Designing a nanobody against a DUF86 domain protein

The target is a DUF86 domain-containing protein from Actinomycetes, or possibly one domain of it: MSRTTGEILRESLLHFEMMHRHACGDVADQMVIDAICMRLSAGIEALSRLAPEIRDDLFGEDWPVMWGMRNRIAHGYLLVDAVVVRQTVNVDLPGIEQTIRSALN

The starting binder is a nanobody (VHH): QWQLVESGGGLVQAGGSLRLSCTASGFTIRSYSMGWYRQTAGNEREWVAFISSGGITAYADSVKGRFTISRDNAKNTVYLQMNSLKPEDTAVYYCATLTLLRYSDPPYWGQGTPVTVSS

Co-folded model of the target and the binder:
């Protein structure tokens, strides 16, 4: 059963919302980092199911960077530390989330 | 090699306006989201504004209604129009693409452009 573009976009936003709720915890705590990374990865994976034309229109050259971050998480790189996680959540992601919200309107 | 050069900062009285520019070389900004960030001494860099390749914008709550980000792809330049400036806006302002590589400590950031808002 295929999902609509809107269903995919809403799924991604729900993961990022849960990610932000986890980020209210102590990011020095590895369990908090793991929960954030799980939601970040799940949100990006949801977006990977967009039709390529739609994904390119929304994200352009940002997409390879987003997918690269998902791959870093999947491969268990030590580079996914508290500094990188905090920067991703607070700095990179808000604009991406707004792009998704605008596409739903 | 990729370079981003910020300009337009200066000293301005509270309530005043400044327009910052960020010109890219070594790549075209057309397909990239661009952002403005700011930093005060002893603190982490703070996100200020975002513009997607398609022109969708977002702002930090502290600047909404006062700051406007725009892009001119033909000039390979991103702008930040800052109105109704407050002393709390005093910082060094930086631009970047939205990549994790752009948030590393130098050399991935330029010198920035300092803005001082006097009361």
């Amino acid at each position: 059963m295929s999902r609509t573009t809107g269903e995919i976009l809403r799924e991604s936003l729900l993961h990022f919302e849960m990610m932000h709720r986890h980020a209210c915890g102590d990011v020095a705590d590895q369990m908090v980092i793991d929960a954030i990374c799980m939601r970040l990865s799940a949100g990006i994976e949801a977006l990977s199911r967009l039709a390529p034309e739609i994904r390119d229109d929304l994200f352009g050259e940002d997409w390879p960077v987003m997918w690269g971050m998902r791959n870093r998480i999947a491969h268990g790189y030590l580079l996914v530390d508290a500094v990188v996680v905090r920067q991703t959540v607070n700095v990179d992601l808000p604009g991406i989330e707004q792009t998704i919200r605008s596409a739903l309107n | 090699q990729w370079q981003l050069v910020e300009s337009g900062g200066g000293l301005v009285q509270a309530g005043g306006s400044l327009r910052l520019s960020c010109t890219a070389s070594g790549f075209t900004i057309r397909s990239y989201s661009m952002g403005w960030y700011r930093q005060t001494a002893g603190n982490e860099r703070e996100w200020v504004a975002f513009i997607s390749s398609g022109g969708i914008t977002a702002y930090a709550d502290s600047v909404k209604g006062r700051f406007t980000i725009s892009r001119d792809n033909a000039k390979n330049t991103v702008y930040l129009q800052m109105n109704s400036l407050k002393p709390e806006d005093t910082a060094v302002y930086y631009c970047a693409t939205l990549t994790l590589l752009r948030y590393s400590d130098p050399p991935y950031w330029g010198q920035g452009t300092p803005v001082t808002v006097s009361s």

The site is mostly helical, with acidic target residues such as Glu61, Asp62 and Asp92 alongside nonpolar ones such as Met69, Val91 and Pro94. The nanobody meets it with all three CDR loops and part of its framework. Numbering runs sequentially along each chain and follows no antibody scheme. All structures and binding outcomes here are computer predictions, not measurements.

Each design is compared with the baseline, the best sequence so far, and its mutations are discarded unless said to be kept.

Problem: What does Y103K in CDR3 do to the starting nanobody?

Solution: It is predicted to impair binding. Binder Tyr103 only grazes target Gln87, and the lysine variant cannot be placed reliably, so the contacts do not explain the loss.

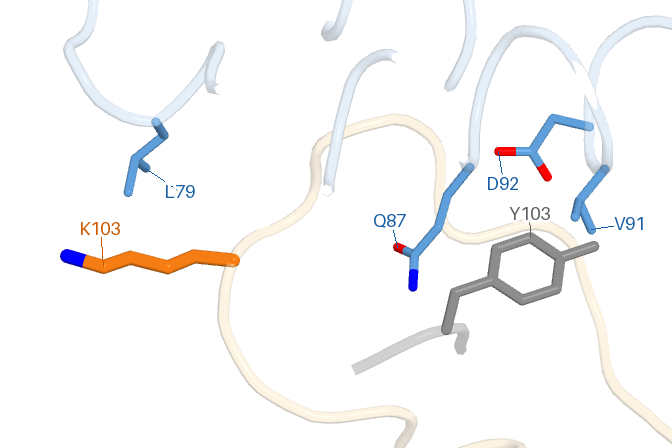
Y103K is overlaid on the baseline pose, with the old side chain gray, the new one orange, and target Leu79, Gln87, Val91 and Asp92 blue. Dashes in these pictures mark polar contacts in a single prediction; the text goes by what most predictions agree on, which may be fewer bonds.

Problem: How does A58S in CDR2 fare?

Solution: Computed binding goes down sharply. Binder Ala58 rests against target Gln98, whereas the serine design has no dependable pose. A hydroxyl may be costly to bury in this small contact.

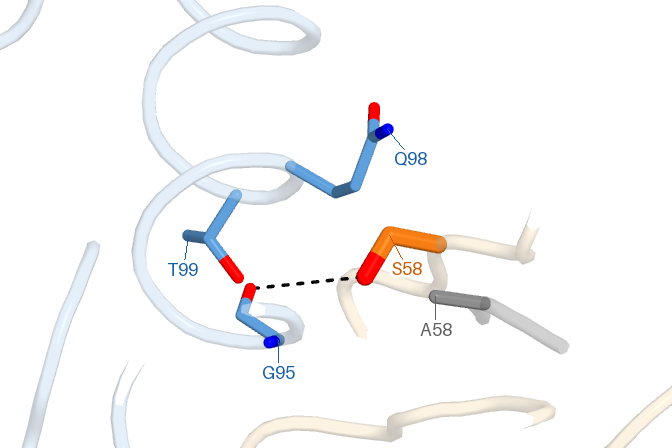
A58S is shown with target Gly95, Gln98 and Thr99.

Problem: What follows from combining L98Y and L100Y in CDR3?

Solution: The design underperforms in silico. Both binder leucines touch target Asp92, and Leu100 also reaches target Met69. The tyrosines' placement is uncertain, and this design alone cannot show which mutation is responsible.

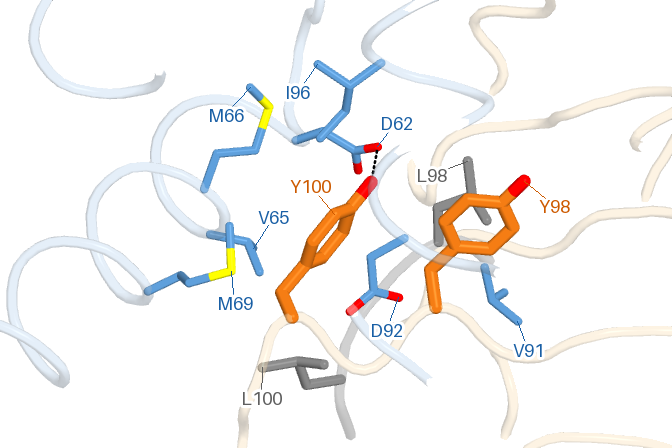
L98Y and L100Y appear with target Asp62, Met69, Val91 and Asp92.

Problem: S52F puts an aromatic ring in CDR2. What happens?

Solution: It is predicted to be very damaging. Binder Ser52 just brushes target Thr99, and no trustworthy pose emerges with phenylalanine. There may be too little room for a ring.

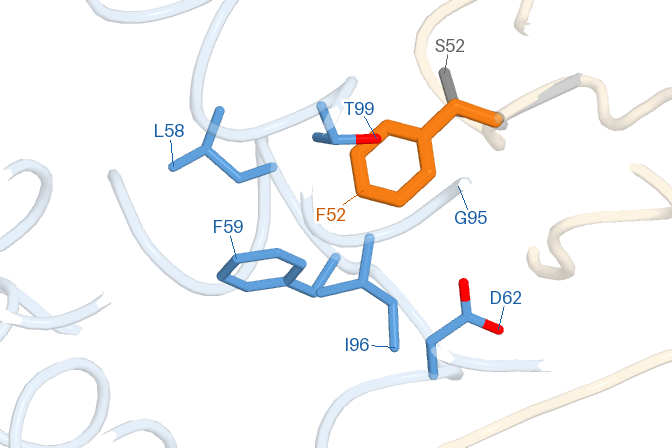
S52F is overlaid on the baseline pose near target Leu58, Phe59 and Thr99.

Problem: What is the effect of S33D in CDR1?

Solution: It is expected to reduce affinity greatly. Binder Ser33 hydrogen-bonds to target Asp62 through both backbone and side chain. The variant has no reliable pose, but a short, neutral donor probably suits this spot better than a carboxylate facing another acid.

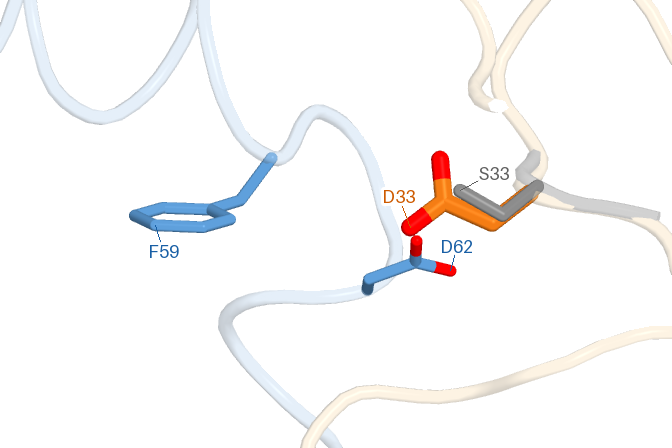
S33D is overlaid on the baseline pose beside target Phe59 and Asp62.

Problem: F50Y adds a hydroxyl in CDR2. How does the design compare?

Solution: Computed binding goes down. Binder Phe50 lies against target Gly95, where the absence of a side chain lets a ring approach the helix. The tyrosine's position is unresolved, though its hydroxyl may fit poorly there.

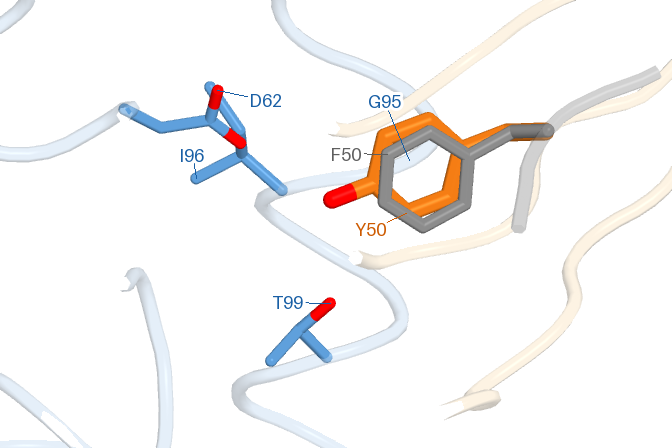
F50Y is shown with target Asp62, Gly95, Ile96 and Thr99.

Problem: What does a positive charge from S33K do in CDR1?

Solution: It is predicted to impair binding severely, and the pose becomes uncertain. Lysine complements target Asp62 in charge, but is probably too long to reproduce the hydrogen bonds of binder Ser33. With both charges disfavored, geometry seems to matter most.

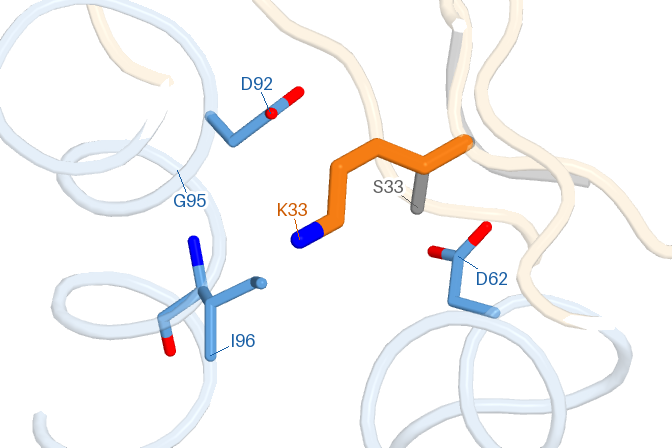
S33K is overlaid on the baseline pose near target Asp62 and Asp92.

Problem: How does S52T in CDR2 turn out?

Solution: It underperforms badly in silico. Threonine retains the hydroxyl of binder Ser52, which skims target Thr99, yet gives no credible complex. That faint contact explains little, but perhaps even an extra methyl crowds this position.

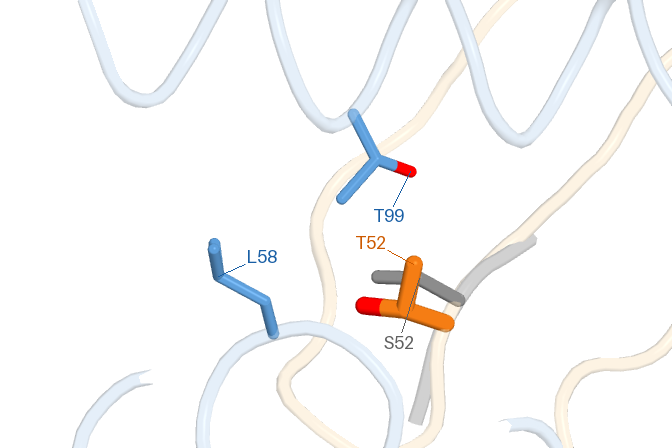
S52T appears beside target Leu58 and Thr99.

Problem: What comes of S31F in CDR1?

Solution: Computed binding falls steeply. Binder Ser31 sits against target Glu61, and their backbones share a hydrogen bond. The phenylalanine design cannot be positioned with confidence, and a nonpolar ring may be ill suited to this acidic loop.

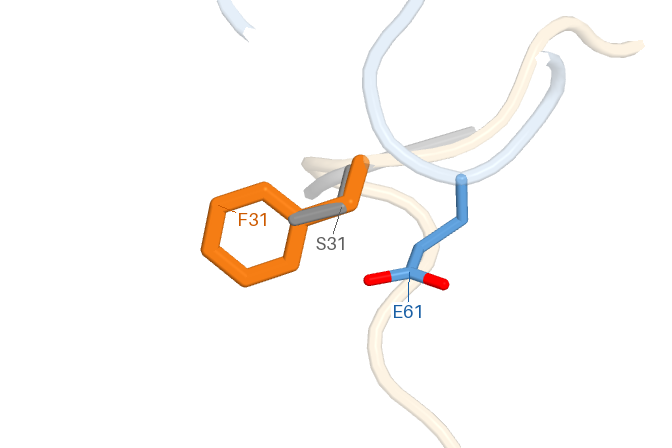
S31F is shown with target Glu61.

Problem: Y32A shortens a CDR1 side chain. What is the result?

Solution: The mutation is predicted to be highly damaging. Binder Tyr32 leans on target Glu61, and the alanine variant has no settled pose. A methyl group is probably too short to maintain that packing.

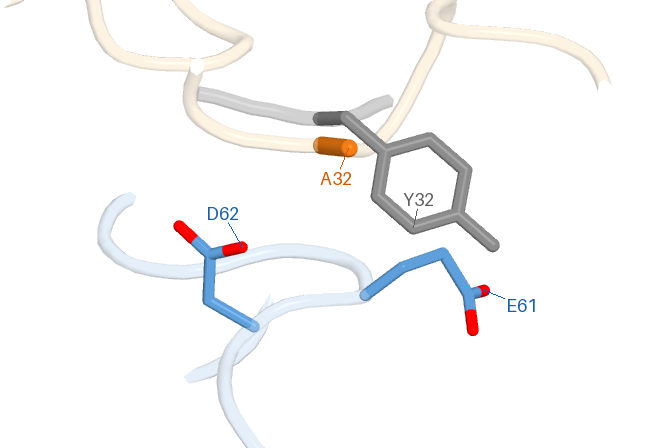
Y32A is shown with target Glu61 and Asp62.

Problem: How does L98N in CDR3 affect the design?

Solution: It is expected to reduce affinity markedly. Binder Leu98 packs against target Asp92, while the asparagine's placement is unclear. The two side chains are similar in size, so leucine's nonpolar character probably matters.

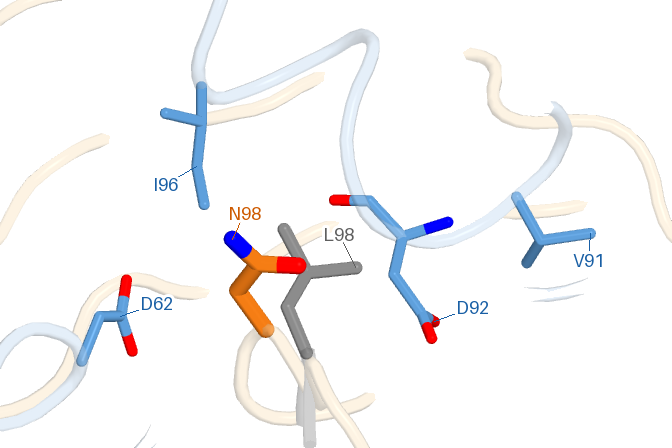
L98N appears with target Asp62, Val91, Asp92 and Ile96.

Problem: What does L100Y in CDR3 do alone?

Solution: It is predicted to improve binding greatly, and becomes the baseline. Where Leu100 touches target Met69 and Asp92, Tyr100 lies along target Val84, Gln87, Thr88 and Val91 and hydrogen-bonds to Asp92 through its backbone. The broad ring seems to suit this partly polar helix face. Binder Leu98 also gains target Val65, and binder Leu101 gains target Thr88 and a backbone hydrogen bond to Asp92. This points to L98Y as the liability in the earlier pair.

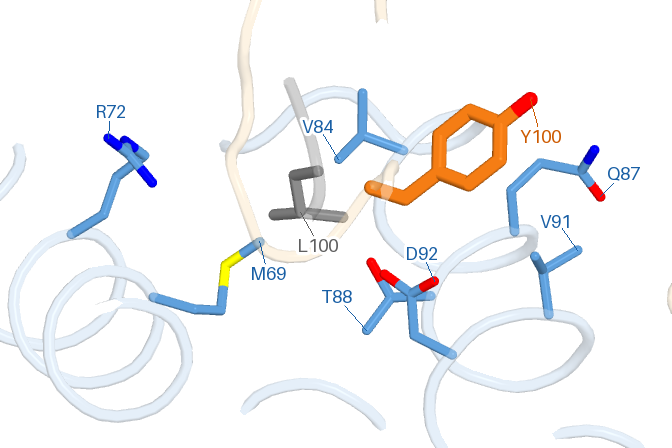
L100Y is shown with target Met69, Val84, Gln87, Thr88, Val91 and Asp92.

Problem: What happens when S31R and Y32R enter CDR1 together?

Solution: The design outperforms the baseline in silico, and both mutations are kept. Binder Arg31 preserves serine's contacts with target Glu61, adds salt bridges to target Asp56 and Glu61, and touches target Gly60. Binder Arg32 packs against Glu61 as tyrosine does. Long, positive side chains plausibly suit this acidic patch, although neither mutation is tested alone.

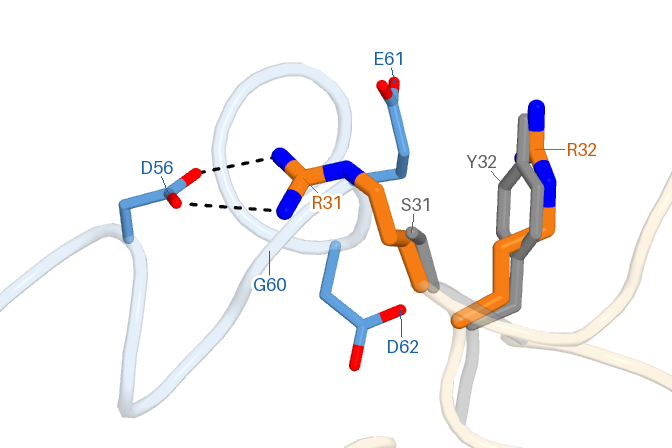
S31R and Y32R appear with target Asp56, Gly60, Glu61 and Asp62.

Problem: How does the CDR3 pair Y100L and L101S fare?

Solution: Computed binding drops a long way. Binder Leu100 trades tyrosine's helix contacts for target Val65, Met66, Met69 and Asp92, retaining the backbone hydrogen bond. Binder Leu101 packs against target Met66, Met69, Thr88 and Asp92, but Ser101 hardly reaches Met69 and Asp92 and loses its backbone bond. Binder Arg102 and Tyr103 also leave target Val65 and Asp81, respectively. Both mutations may contribute.

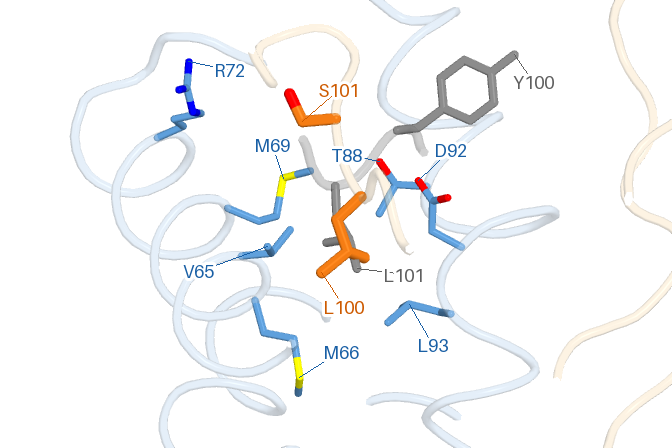
Y100L and L101S are shown with target Val65, Met66, Met69, Thr88 and Asp92.

Problem: What is the effect of S53I in CDR2?

Solution: It is predicted to be advantageous and joins the baseline. Binder Ser53 scarcely meets target Leu58, whereas Ile53 nestles against both Leu58 and Phe59. This hydrophobic contact apparently outweighs the loss of the salt bridge between binder Arg31 and target Glu61.

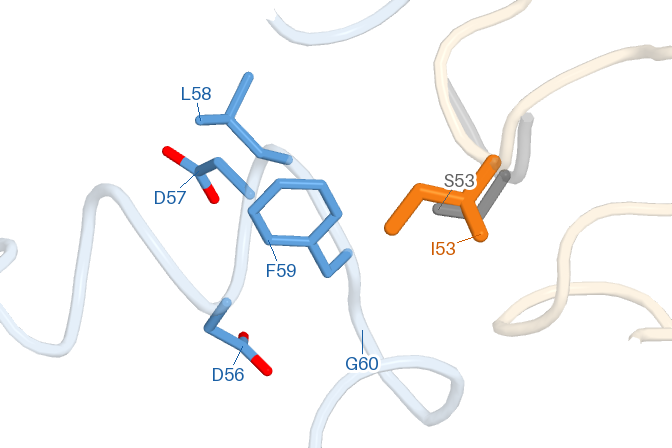
S53I appears with target Asp56, Leu58 and Phe59.

Problem: What does L98G do in CDR3?

Solution: It is expected to reduce affinity substantially. Binder Leu98 now contacts target Asp62, Val65 and Asp92, while glycine only grazes Asp92. Binder Thr99 also loses its hydrogen bonds to Asp92, and binder Tyr100 loses target Thr88, suggesting that leucine braces the loop.

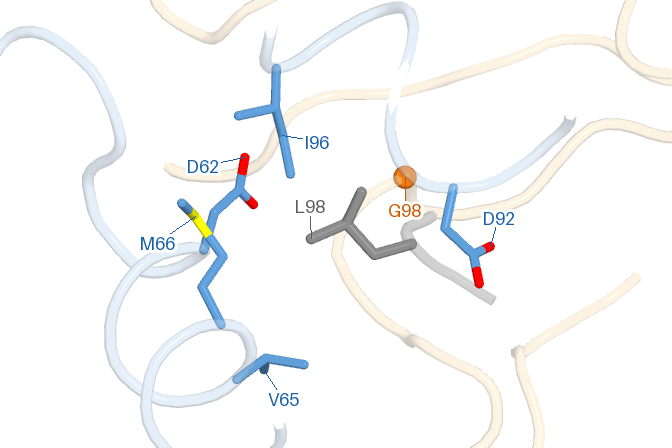
L98G is shown with target Asp62, Val65 and Asp92.

Problem: How does S52R in CDR2 compare with the baseline?

Solution: It underperforms by a wide margin in silico. In place of serine's light touch on target Thr99, arginine hydrogen-bonds to that residue, forms a salt bridge with target Asp62 and packs against target Gly95 and Ile96. However, the pose shifts. Binder Trp47 loses target Pro94, binder Ala58 loses target Gln98, and binder Ile56 exchanges target Ser102 for Thr99. As with phenylalanine and threonine, the likely difficulty is space.

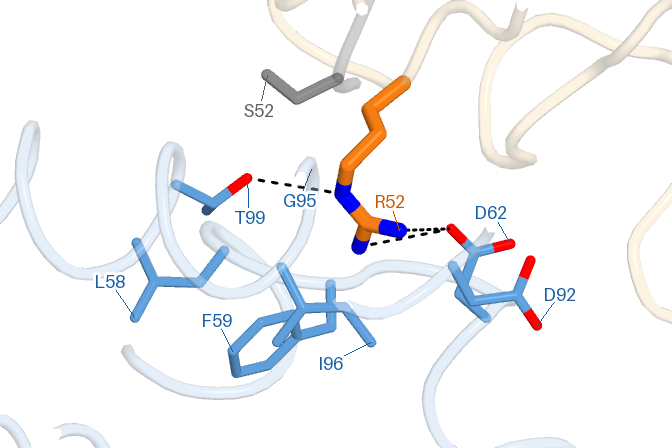
S52R appears with target Asp62, Gly95, Ile96 and Thr99.

The best design carries S31R, Y32R, S53I and L100Y, and is predicted to bind far better than the start, with a confidently modelled interface: QWQLVESGGGLVQAGGSLRLSCTASGFTIRRRSMGWYRQTAGNEREWVAFISIGGITAYADSVKGRFTISRDNAKNTVYLQMNSLKPEDTAVYYCATLTYLRYSDPPYWGQGTPVTVSS

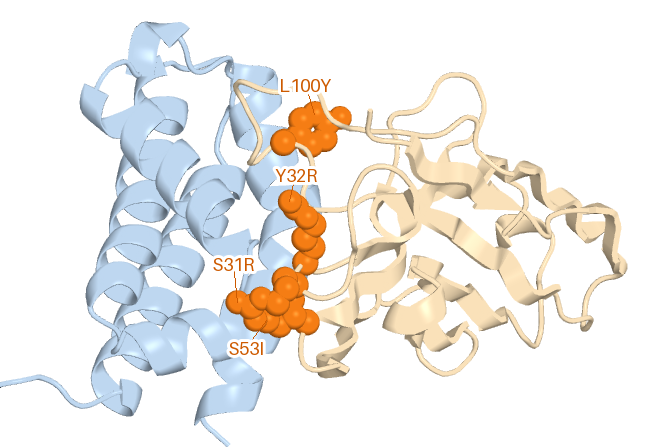
The final complex shows the target in pale blue and the binder in pale orange, with the mutated side chains as orange spheres.

Against this target, the predictions favor a CDR3 whose backbone at positions 99 to 101 hydrogen-bonds to target Asp92, with leucines at 98 and 101 and a tyrosine at 100 covering the helix from target Val84 to Val91. Binder Tyr103 extends the final interface to target Met69, Arg72 and Val80. In CDR1, they favor arginines together at 31 and 32 near target Asp56 and Glu61, and serine at 33 for target Asp62. In CDR2, they favor hydrophobic Ile53 against target Leu58 and Phe59, with Phe50 and the small Ser52 and Ala58 retained. Framework Tyr37, Glu44 and Trp47 also make contact, but are untested.

The predictions disfavor enlarging binder position 52, charging 33, placing phenylalanine at 31 or lysine at 103, truncating 32, adding hydroxyls at 50 or 58, and making 98 polar, tiny or probably aromatic.